Researcher: The binder covers a face of the target built mostly from exposed β-strands. Greasy side chains form its middle, serines and other polar groups are scattered among them, and a lysine lies on a nearby helix. The target is a DUF503 domain-containing protein from Chloroflexota.
Target sequence: MHIGACTLTLNIHSSRSLKDKRQILRSITDRLKHRFNVSVSEVDNNNSWTTATLGIVCVSNDKQFTNELISRAINFVNSDRLPIEILDTSTDIISGSN
The binder is a nanobody, numbered here sequentially along the chain rather than by an antibody scheme.
Starting nanobody: QVQLQESGGGLVQAGGSLRLSCAASGRTSGLNFMGWFRQAPGKEREFVTAINADGGYTNYADSVKGRFTISRDNAKNTAYLQMNSLKPEDTAVYYCAGLQFNPDNPSKVDIYWGQGTQVTVSS

Computed backbone of the complex, before any changes:
Amino acid sequence: MHIGACTLTLNIHSSRSLKDKRQILRSITDRLKHRFNVSVSEVDNNNSWTTATLGIVCVSNDKQFTNELISRAINFVNSDRLPIEILDTSTDIISGSN
Amino acid sequence: QVQLQESGGGLVQAGGSLRLSCAASGRTSGLNFMGWFRQAPGKEREFVTAINADGGYTNYADSVKGRFTISRDNAKNTAYLQMNSLKPEDTAVYYCAGLQFNPDNPSKVDIYWGQGTQVTVSS
């Protein structure tokens, strides 16, 4: 079994309020959930209008599939036409294939 | 720290049902993901099913789709696994797992395991 977890720190440079940020994040998270079999949530108590931290999780019995799914999710965020920028990524694969 | 406690395992005849519970306690803030894994003797531990905090993400291993259902009660910090139409090949120790984005450093991920509960399906 393999658990893929990724934390993305985003800059949402077009955002002018917490409401703007939430709308942009909802659009991104909804698109991720519809395109990929992943869990997506905001994982930081950040009050910034322009920064956000997303946690993305997936799990399978296939290590390559898990790695590819996380990579595709990151690439989707990076290729999205929304005015966002990935500032940092942190990825971890947790395996229990004893 | 998060502690996970499984219950509900036992012996059942093929075609029968069991319901497993996994109660989480401790610092459960940031506990995003709960799931069930199983290990049969001489086999690797395998993914069975998982659910995220809001229930919007569920995933099932192909071998259990249509027979097993995961659910979660966030007020009790408890995940449930309803196992129907059980087969002898479902015999294993079932482990609950929880994944937490560390409340103090969300770029770090912690995983917690329960002690396991035995499920035995007789023919």
What is the evidence behind the comparisons?

Modeller: Structures and outcomes alike are computed, the outcomes from scores of the modelled interface; no experiment stands behind them. Each trial is compared with the baseline, the best design so far. At the start, binder F101 in CDR3 packs on target V43, G55 and V57, while binder F47 and F37, both framework residues, reach target V59. Polar contacts surround this core, including one from binder N32 to target S41.

Researcher: Trial 1 is Y57→L, in CDR2. Leucine is still greasy, but it has neither the ring nor the hydroxyl. What happens?

Modeller: The modelled interface deteriorates. Y57 packs on target N37, V38 and S39 in the baseline, whereas the model settles on no reliable placement for L57. A likely reason is that leucine cannot replace the broad aromatic surface. The baseline stays as it is.

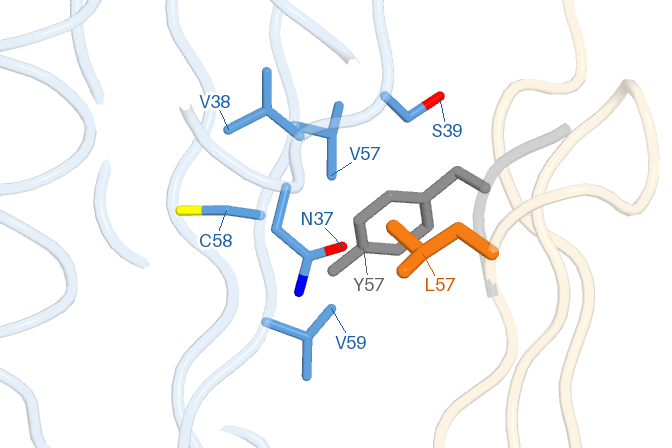
Trial 1, Y57→L, near target N37, V38, S39, V57, C58 and V59; the old side chain is gray, the new one orange and the target's residues blue. Throughout, dashed lines are the polar contacts of just the one model drawn; the text counts only contacts that most of the models share.

Researcher: Trial 2 makes two substitutions in CDR3, F101→M/P106→V. Both new side chains are hydrophobic. How does the pair fare?

Modeller: It is predicted to impair binding severely. F101 packs on target V43, G55 and V57, and P106 also packs on V43; neither replacement has a dependable modelled position. Methionine is flexible and lacks a ring, which may make it a poor substitute for phenylalanine, but the pair doesn't show which substitution does the harm. The baseline is unchanged.

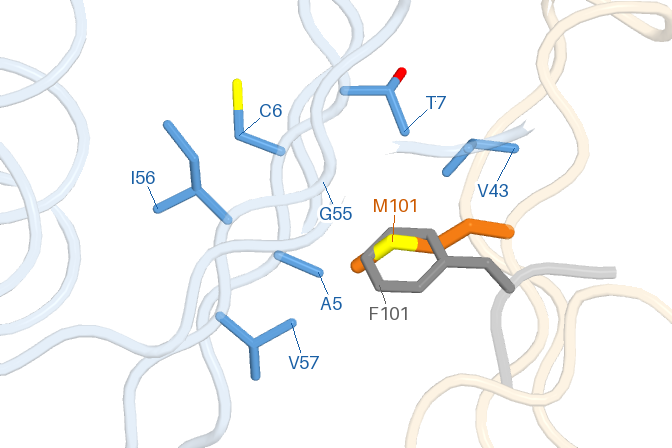
Trial 2, F101→M, with target A5, C6, T7, V43, G55, I56 and V57.

Researcher: Trial 3 is V109→L, also in CDR3. It adds a little hydrophobic bulk. Does that matter?

Modeller: Yes, the modelled interface improves. V109 only grazes target A5 and I94, while L109 packs firmly on A5, probably because the larger side chain fills more space there. Elsewhere, binder D54 gains a salt bridge with target K33 and L99 packs on I3, though F37 loses its own contact with I3. V109→L is carried into the new baseline.

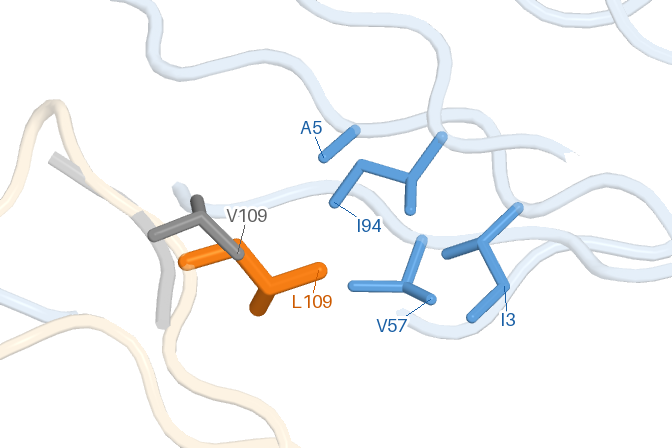
Trial 3, V109→L, with target I3, A5, V57 and I94.

Researcher: Trial 4 pairs N32→Q in CDR1 with S107→T in CDR3. Both are conservative: a longer amide, and a hydroxyl with an extra methyl. What is the result?

Modeller: The modelled interface deteriorates sharply. Yet Q32 keeps the hydrogen bond to target S41, T107 packs on T7 where S107 had only light contact with T7 and S90, and N52 packs on S39. The one listed loss is a backbone-to-backbone hydrogen bond between binder R45 and target M1. These contacts don't account for so large a drop, and the two substitutions aren't separated. The baseline stays.

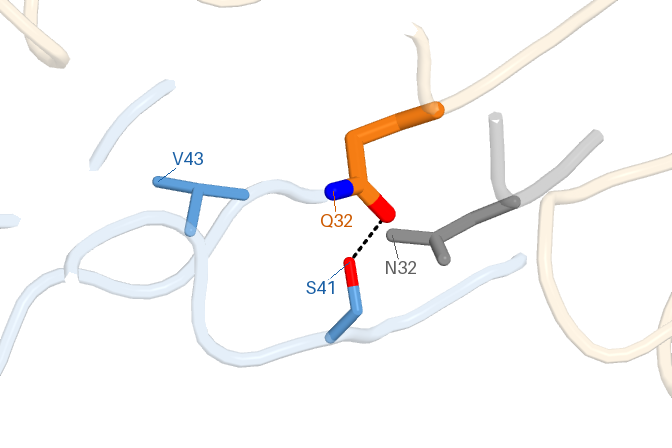
Trial 4, N32→Q, with target S41 and V43.

Researcher: Trial 5 is F101→H/S107→Q, both in CDR3. Histidine keeps an aromatic ring, but a smaller and more polar one. Is that enough?

Modeller: No, the pair is predicted to impair binding severely. F101 now packs on target A5, C6, T7, V43, G55 and V57, while S107 touches T7 and S90 lightly. Neither H101 nor Q107 finds a well-defined place in the model. Histidine's polarity may suit this largely hydrophobic patch poorly, though Q107 could share the blame. Neither substitution is kept.

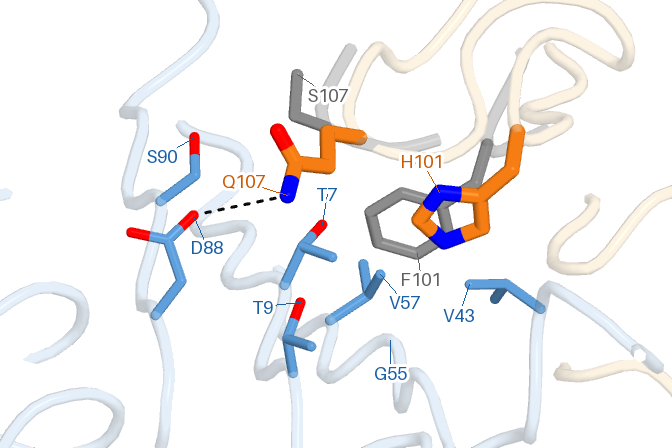
Trial 5, F101→H/S107→Q, with target T7, T9, V43, G55, V57, D88 and S90.

Researcher: Trial 6 combines F33→I in CDR1 with S107→T in CDR3. The first trades a ring for a smaller branched side chain; the second was also part of trial 4. What now?

Modeller: The modelled interface improves greatly. The contacts explain little of it: F33 packs on target S39, V57 and V59, but I33 only on V57, and T107 touches T7 and S90 as lightly as S107 did. Elsewhere, the backbone of T58 gains a hydrogen bond to N37 and P106 packs on V43, while F101 loses T7. The gain belongs to the pair, and S107→T evidently isn't harmful in every setting. Both substitutions join the baseline.

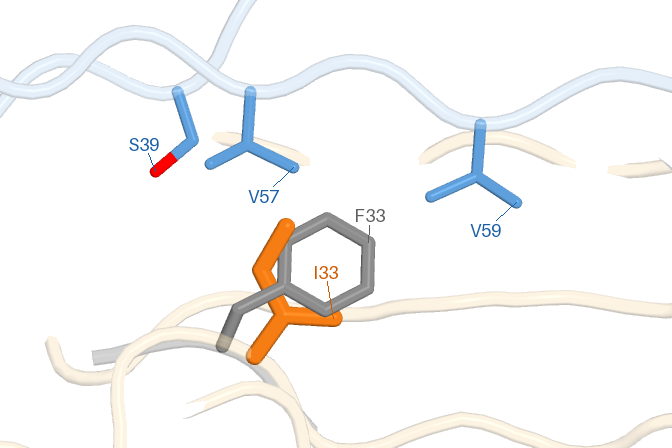
Trial 6, F33→I, with target S39, V57 and V59.

Researcher: Trial 7 is N32→L/I111→E. It puts a greasy side chain in CDR1 and a negative charge in CDR3. How do the predictions judge it?

Modeller: The pair is predicted to impair binding. N32 hydrogen-bonds to target S39 and S41, and L32 packs on V57 instead. I111 packs on I3 and I94, of which E111 keeps only I94. Leucine's side chain cannot hydrogen-bond to the serines, and a charge sits poorly against isoleucines, so either change could contribute. F101 regains T7 and E44 packs on S97, but P106 loses V43 and D44. The baseline holds.

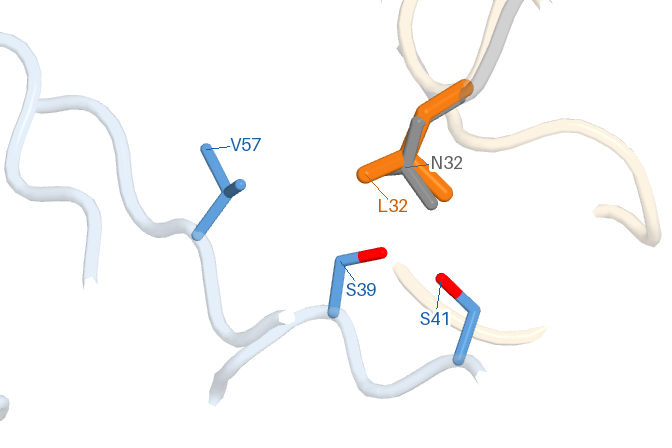
Trial 7, N32→L, with target S39, S41 and V57.

Researcher: Trial 8 returns to CDR2 with Y57→E. There is a lysine on the target nearby. Does a negative charge find a partner?

Modeller: Not a useful one; the modelled interface deteriorates. Y57 packs on target N37, V38 and S39 and hydrogen-bonds to the backbone of V59. E57 merely brushes K33 and N37, and N52 loses its hydrogen bond to S39. New packing by F101 on I56 and by L109 on V57 doesn't offset this. Glutamate probably fails because it brings charge but no aromatic surface. Y57 remains in the baseline.

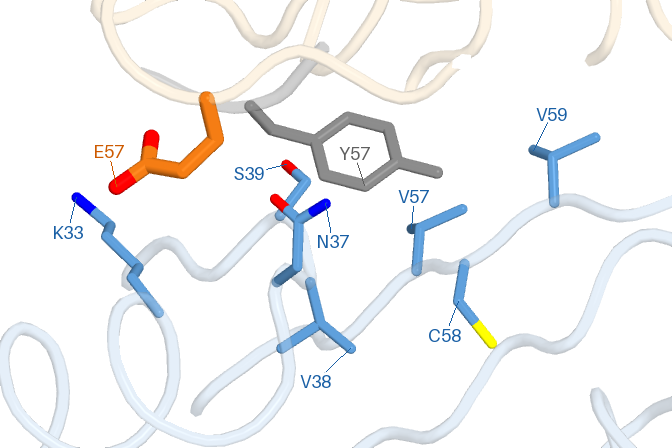
Trial 8, Y57→E, with target K33, N37, V38, S39, V57, C58 and V59.

Researcher: Trial 9 is N59→L/F101→Y. CDR2 loses an amide, and CDR3 gains a hydroxyl on its ring. What follows?

Modeller: A severe predicted loss of binding. The side chain of N59 hydrogen-bonds to the backbone of target V59, which leucine cannot do, and F101 packs on V43, G55 and V57. Neither new side chain is placed with confidence. The missing hydrogen bond is a plausible cause, but the pair alone cannot clear Y101. The baseline is unaltered.

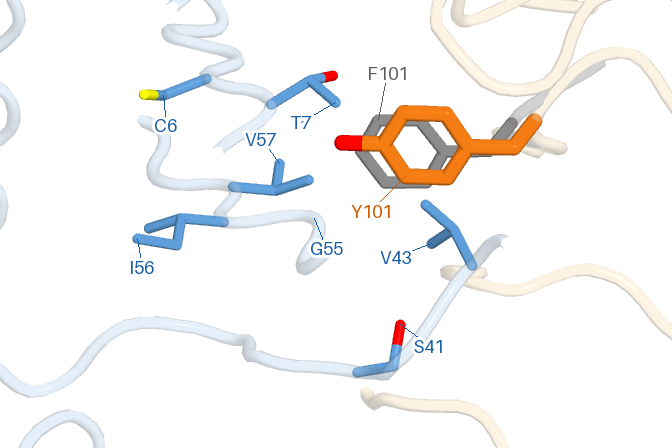
Trial 9, F101→Y, with target C6, T7, S41, V43, G55, I56 and V57.

Researcher: Trial 10 is N32→Q/N52→S. The CDR1 amide gets longer, as it did in trial 4, and the CDR2 side chain gets shorter. How does this combination come out?

Modeller: The modelled interface improves. N32 hydrogen-bonds to target S39 and S41. Q32 hydrogen-bonds to S39 and to the backbone of both S39 and G55, and packs on S41. N52 gives up a hydrogen bond and packing on S39, leaving S52 with slight contact. F101 also packs on C6 and T7, while P106 loses V43. Glutamine's extra length may let it reach more partners, though the pair shares the credit. Both substitutions enter the baseline.

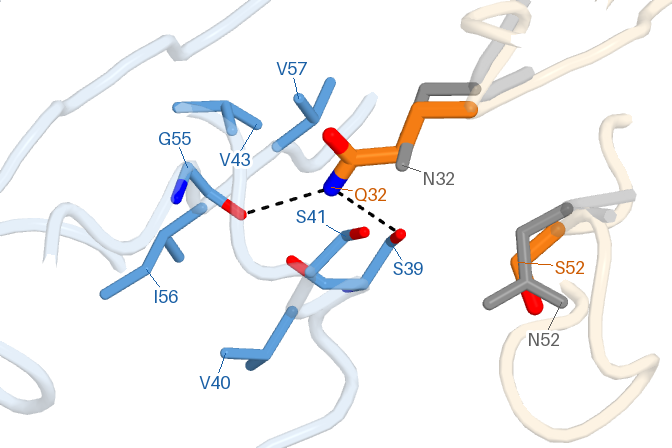
Trial 10, N32→Q/N52→S, with target S39, V40, S41, V43, G55, I56 and V57.

Researcher: Trial 11 is Q32→L/I111→Y, in CDR1 and CDR3. Leucine removes the amide, and tyrosine is larger than isoleucine. What is the outcome?

Modeller: The modelled interface deteriorates sharply. Q32's hydrogen bonds to target S39 and to the backbone of S39 and G55 disappear, leaving L32 packed on S41. Y111 keeps I94 but loses I3. F101 also loses A5 and C6, and T58 loses its backbone hydrogen bond to N37. Losing the amide is a likely contributor, though the two substitutions remain entangled. The baseline stays put.

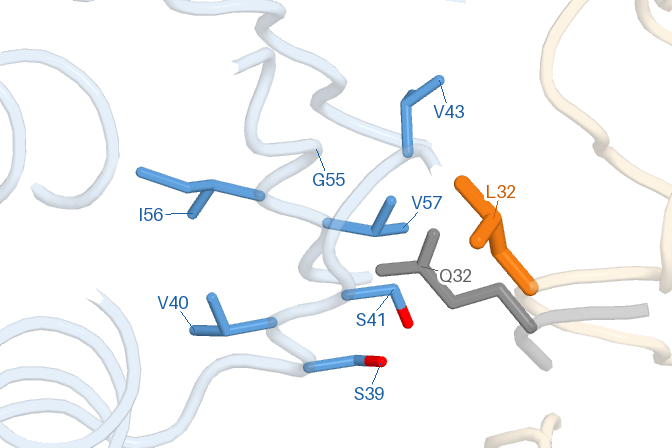
Trial 11, Q32→L, with target S39, V40, S41, V43, G55, I56 and V57.

Researcher: Trial 12 is D54→S in CDR2, a charged side chain replaced by a small neutral one. How much does the charge count?

Modeller: Very little here: the modelled interface is essentially unchanged. D54 forms a salt bridge with target K33, and S54 makes no lasting contact. The cost of stripping water from both charges may cancel much of the attraction. With no gain, D54 stays in the baseline.

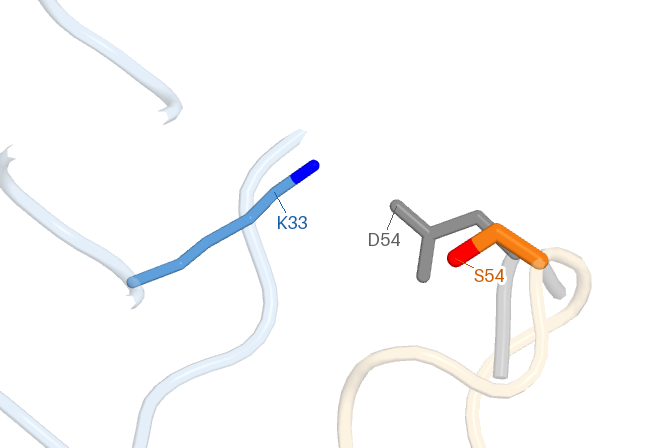
Trial 12, D54→S, with target K33.

Researcher: Trial 13 is T107→N in CDR3, an amide in place of a hydroxyl and methyl. Does it change anything?

Modeller: Hardly; predicted binding stays about level. T107 packs on target S90, and N107 does the same while adding a hydrogen bond to T7. That extra bond brings no visible benefit, and the contacts don't say why. T107 is retained.

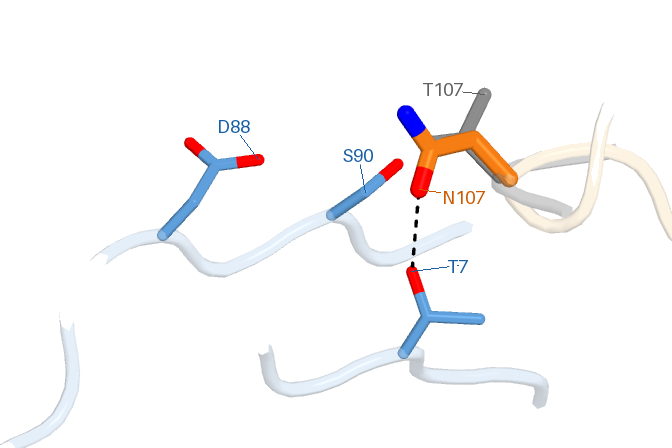
Trial 13, T107→N, with target T7, D88 and S90.

Researcher: Trial 14 is S52→N/L109→V, which restores the starting residues at both positions. What does going back do?

Modeller: It is predicted to impair binding. N52 regains its hydrogen bond and packing on target S39, but V109 keeps only I94 where L109 packs on A5 and I94. Q32 gains a hydrogen bond to S41 but no longer packs on it, and the backbone of P106 gains one to T7. I33 loses S39 and F101 loses T7. Valine's smaller size is a reasonable suspect, since trial 3 isolated the reverse substitution as favorable, but N52 may contribute. The baseline keeps S52 and L109.

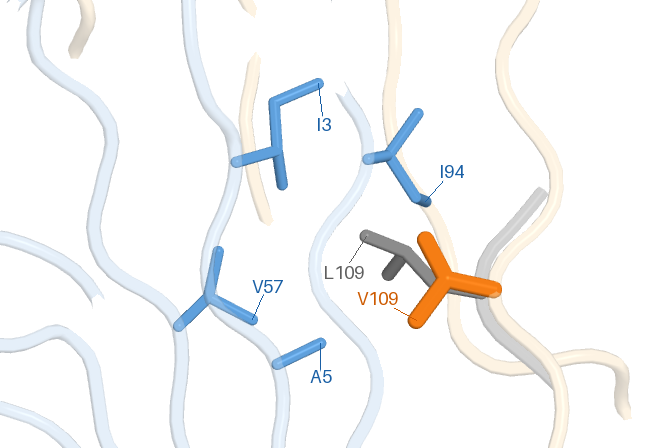
Trial 14, L109→V, with target I3, A5, V57 and I94.

Researcher: Trial 15 is F101→Y on its own, which was half of trial 9. How does it do without N59→L?

Modeller: The modelled interface is about as good as before. F101 packs on target A5, C6, T7, V43, G55 and V57. Y101 keeps the last four, gives up A5 and C6, and hydrogen-bonds to the backbone of C6 and I56. The polar gain and the lost packing may roughly balance. This also points towards N59→L as the main problem in trial 9, although the baseline has changed since then. F101 stays.

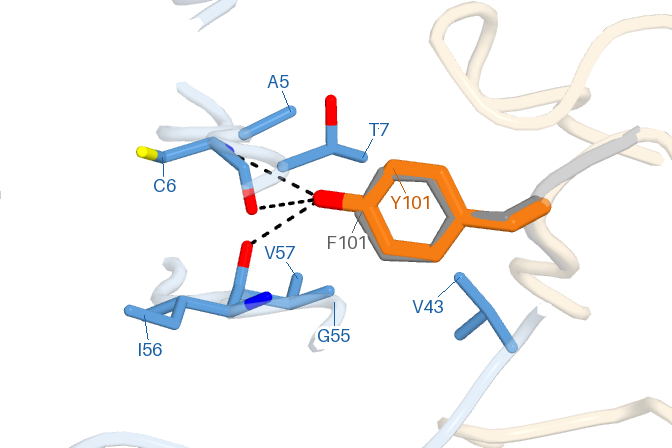
Trial 15, F101→Y, with target A5, C6, T7, V43, G55, I56 and V57.

Researcher: Trial 16 is F101→R/T107→V, both in CDR3. One brings a long, positively charged side chain, the other swaps a hydroxyl for a methyl. What happens?

Modeller: The modelled interface deteriorates sharply. Of F101's six target contacts, R101 keeps only V43. V107 packs on T7 instead of S90, L109 loses A5 and I111 loses I94. New packing by Q32 on V57 and by P106 on V43 doesn't compensate. A charge in place of a ring on a hydrophobic patch is the likelier cause, though V107 isn't tested alone. The baseline is again kept.

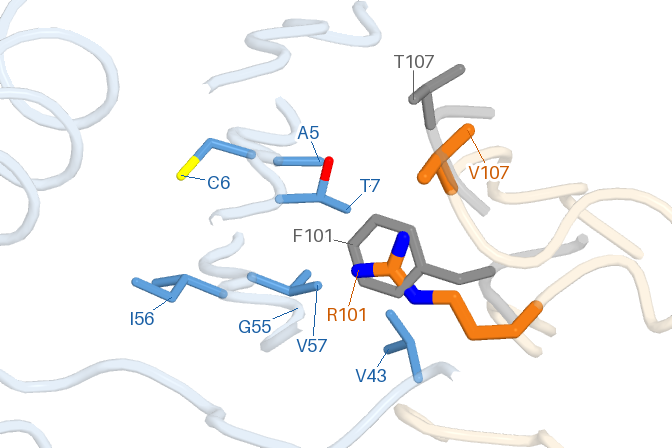
Trial 16, F101→R/T107→V, with target A5, C6, T7, V43, G55, I56 and V57.

Researcher: Which design stands at the end?

Modeller: The baseline from trial 10, which carries N32→Q, F33→I, N52→S, S107→T and V109→L. Its modelled interface is far better than the starting one, and its predicted pose is confident.
Final nanobody: QVQLQESGGGLVQAGGSLRLSCAASGRTSGLQIMGWFRQAPGKEREFVTAISADGGYTNYADSVKGRFTISRDNAKNTAYLQMNSLKPEDTAVYYCAGLQFNPDNPTKLDIYWGQGTQVTVSS

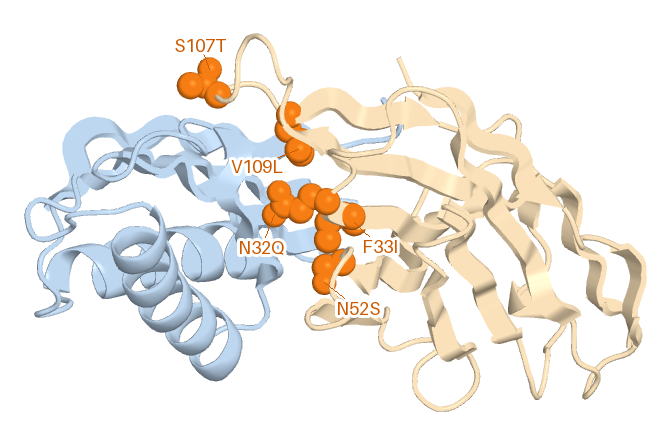
The whole final complex, with the target in pale blue, the binder in pale orange and the side chains that differ from the start as orange spheres.

Researcher: What, then, does this target want from a binder?

Modeller: The predictions favor a large aromatic side chain at binder position 101, over target A5, C6, T7, V43, G55 and V57. Phenylalanine and tyrosine score alike there, while methionine, histidine and arginine all appear in pairs that fare much worse. Position 57 also favors tyrosine, against target N37, V38 and S39; leucine and glutamate each do worse alone.

Around that core, the predictions favor leucine over valine at 109, beside target A5 and I94, and isoleucine at 111, against I3 and I94, though its replacements were tested only in pairs. Position 32 seems to need a side chain that can hydrogen-bond near target S39. Glutamine serves in the final design, but it also appeared in the losing pair of trial 4, so its value may depend on its neighbors. Asparagine at 59 looks worth keeping for its bond to the backbone of target V59.

Other positions are more forgiving or less clear. Threonine and asparagine are equivalent at 107, and the salt bridge from D54 to target K33 seems dispensable. Isoleucine at 33 and serine at 52 come from winning pairs, so their separate effects are unknown. What the predictions advise against is putting charge or a flexible chain where the central ring sits, or trading the polar groups at 32 and 59 for leucine. A longer contact list is no guarantee either: several trials gained contacts without gaining predicted binding.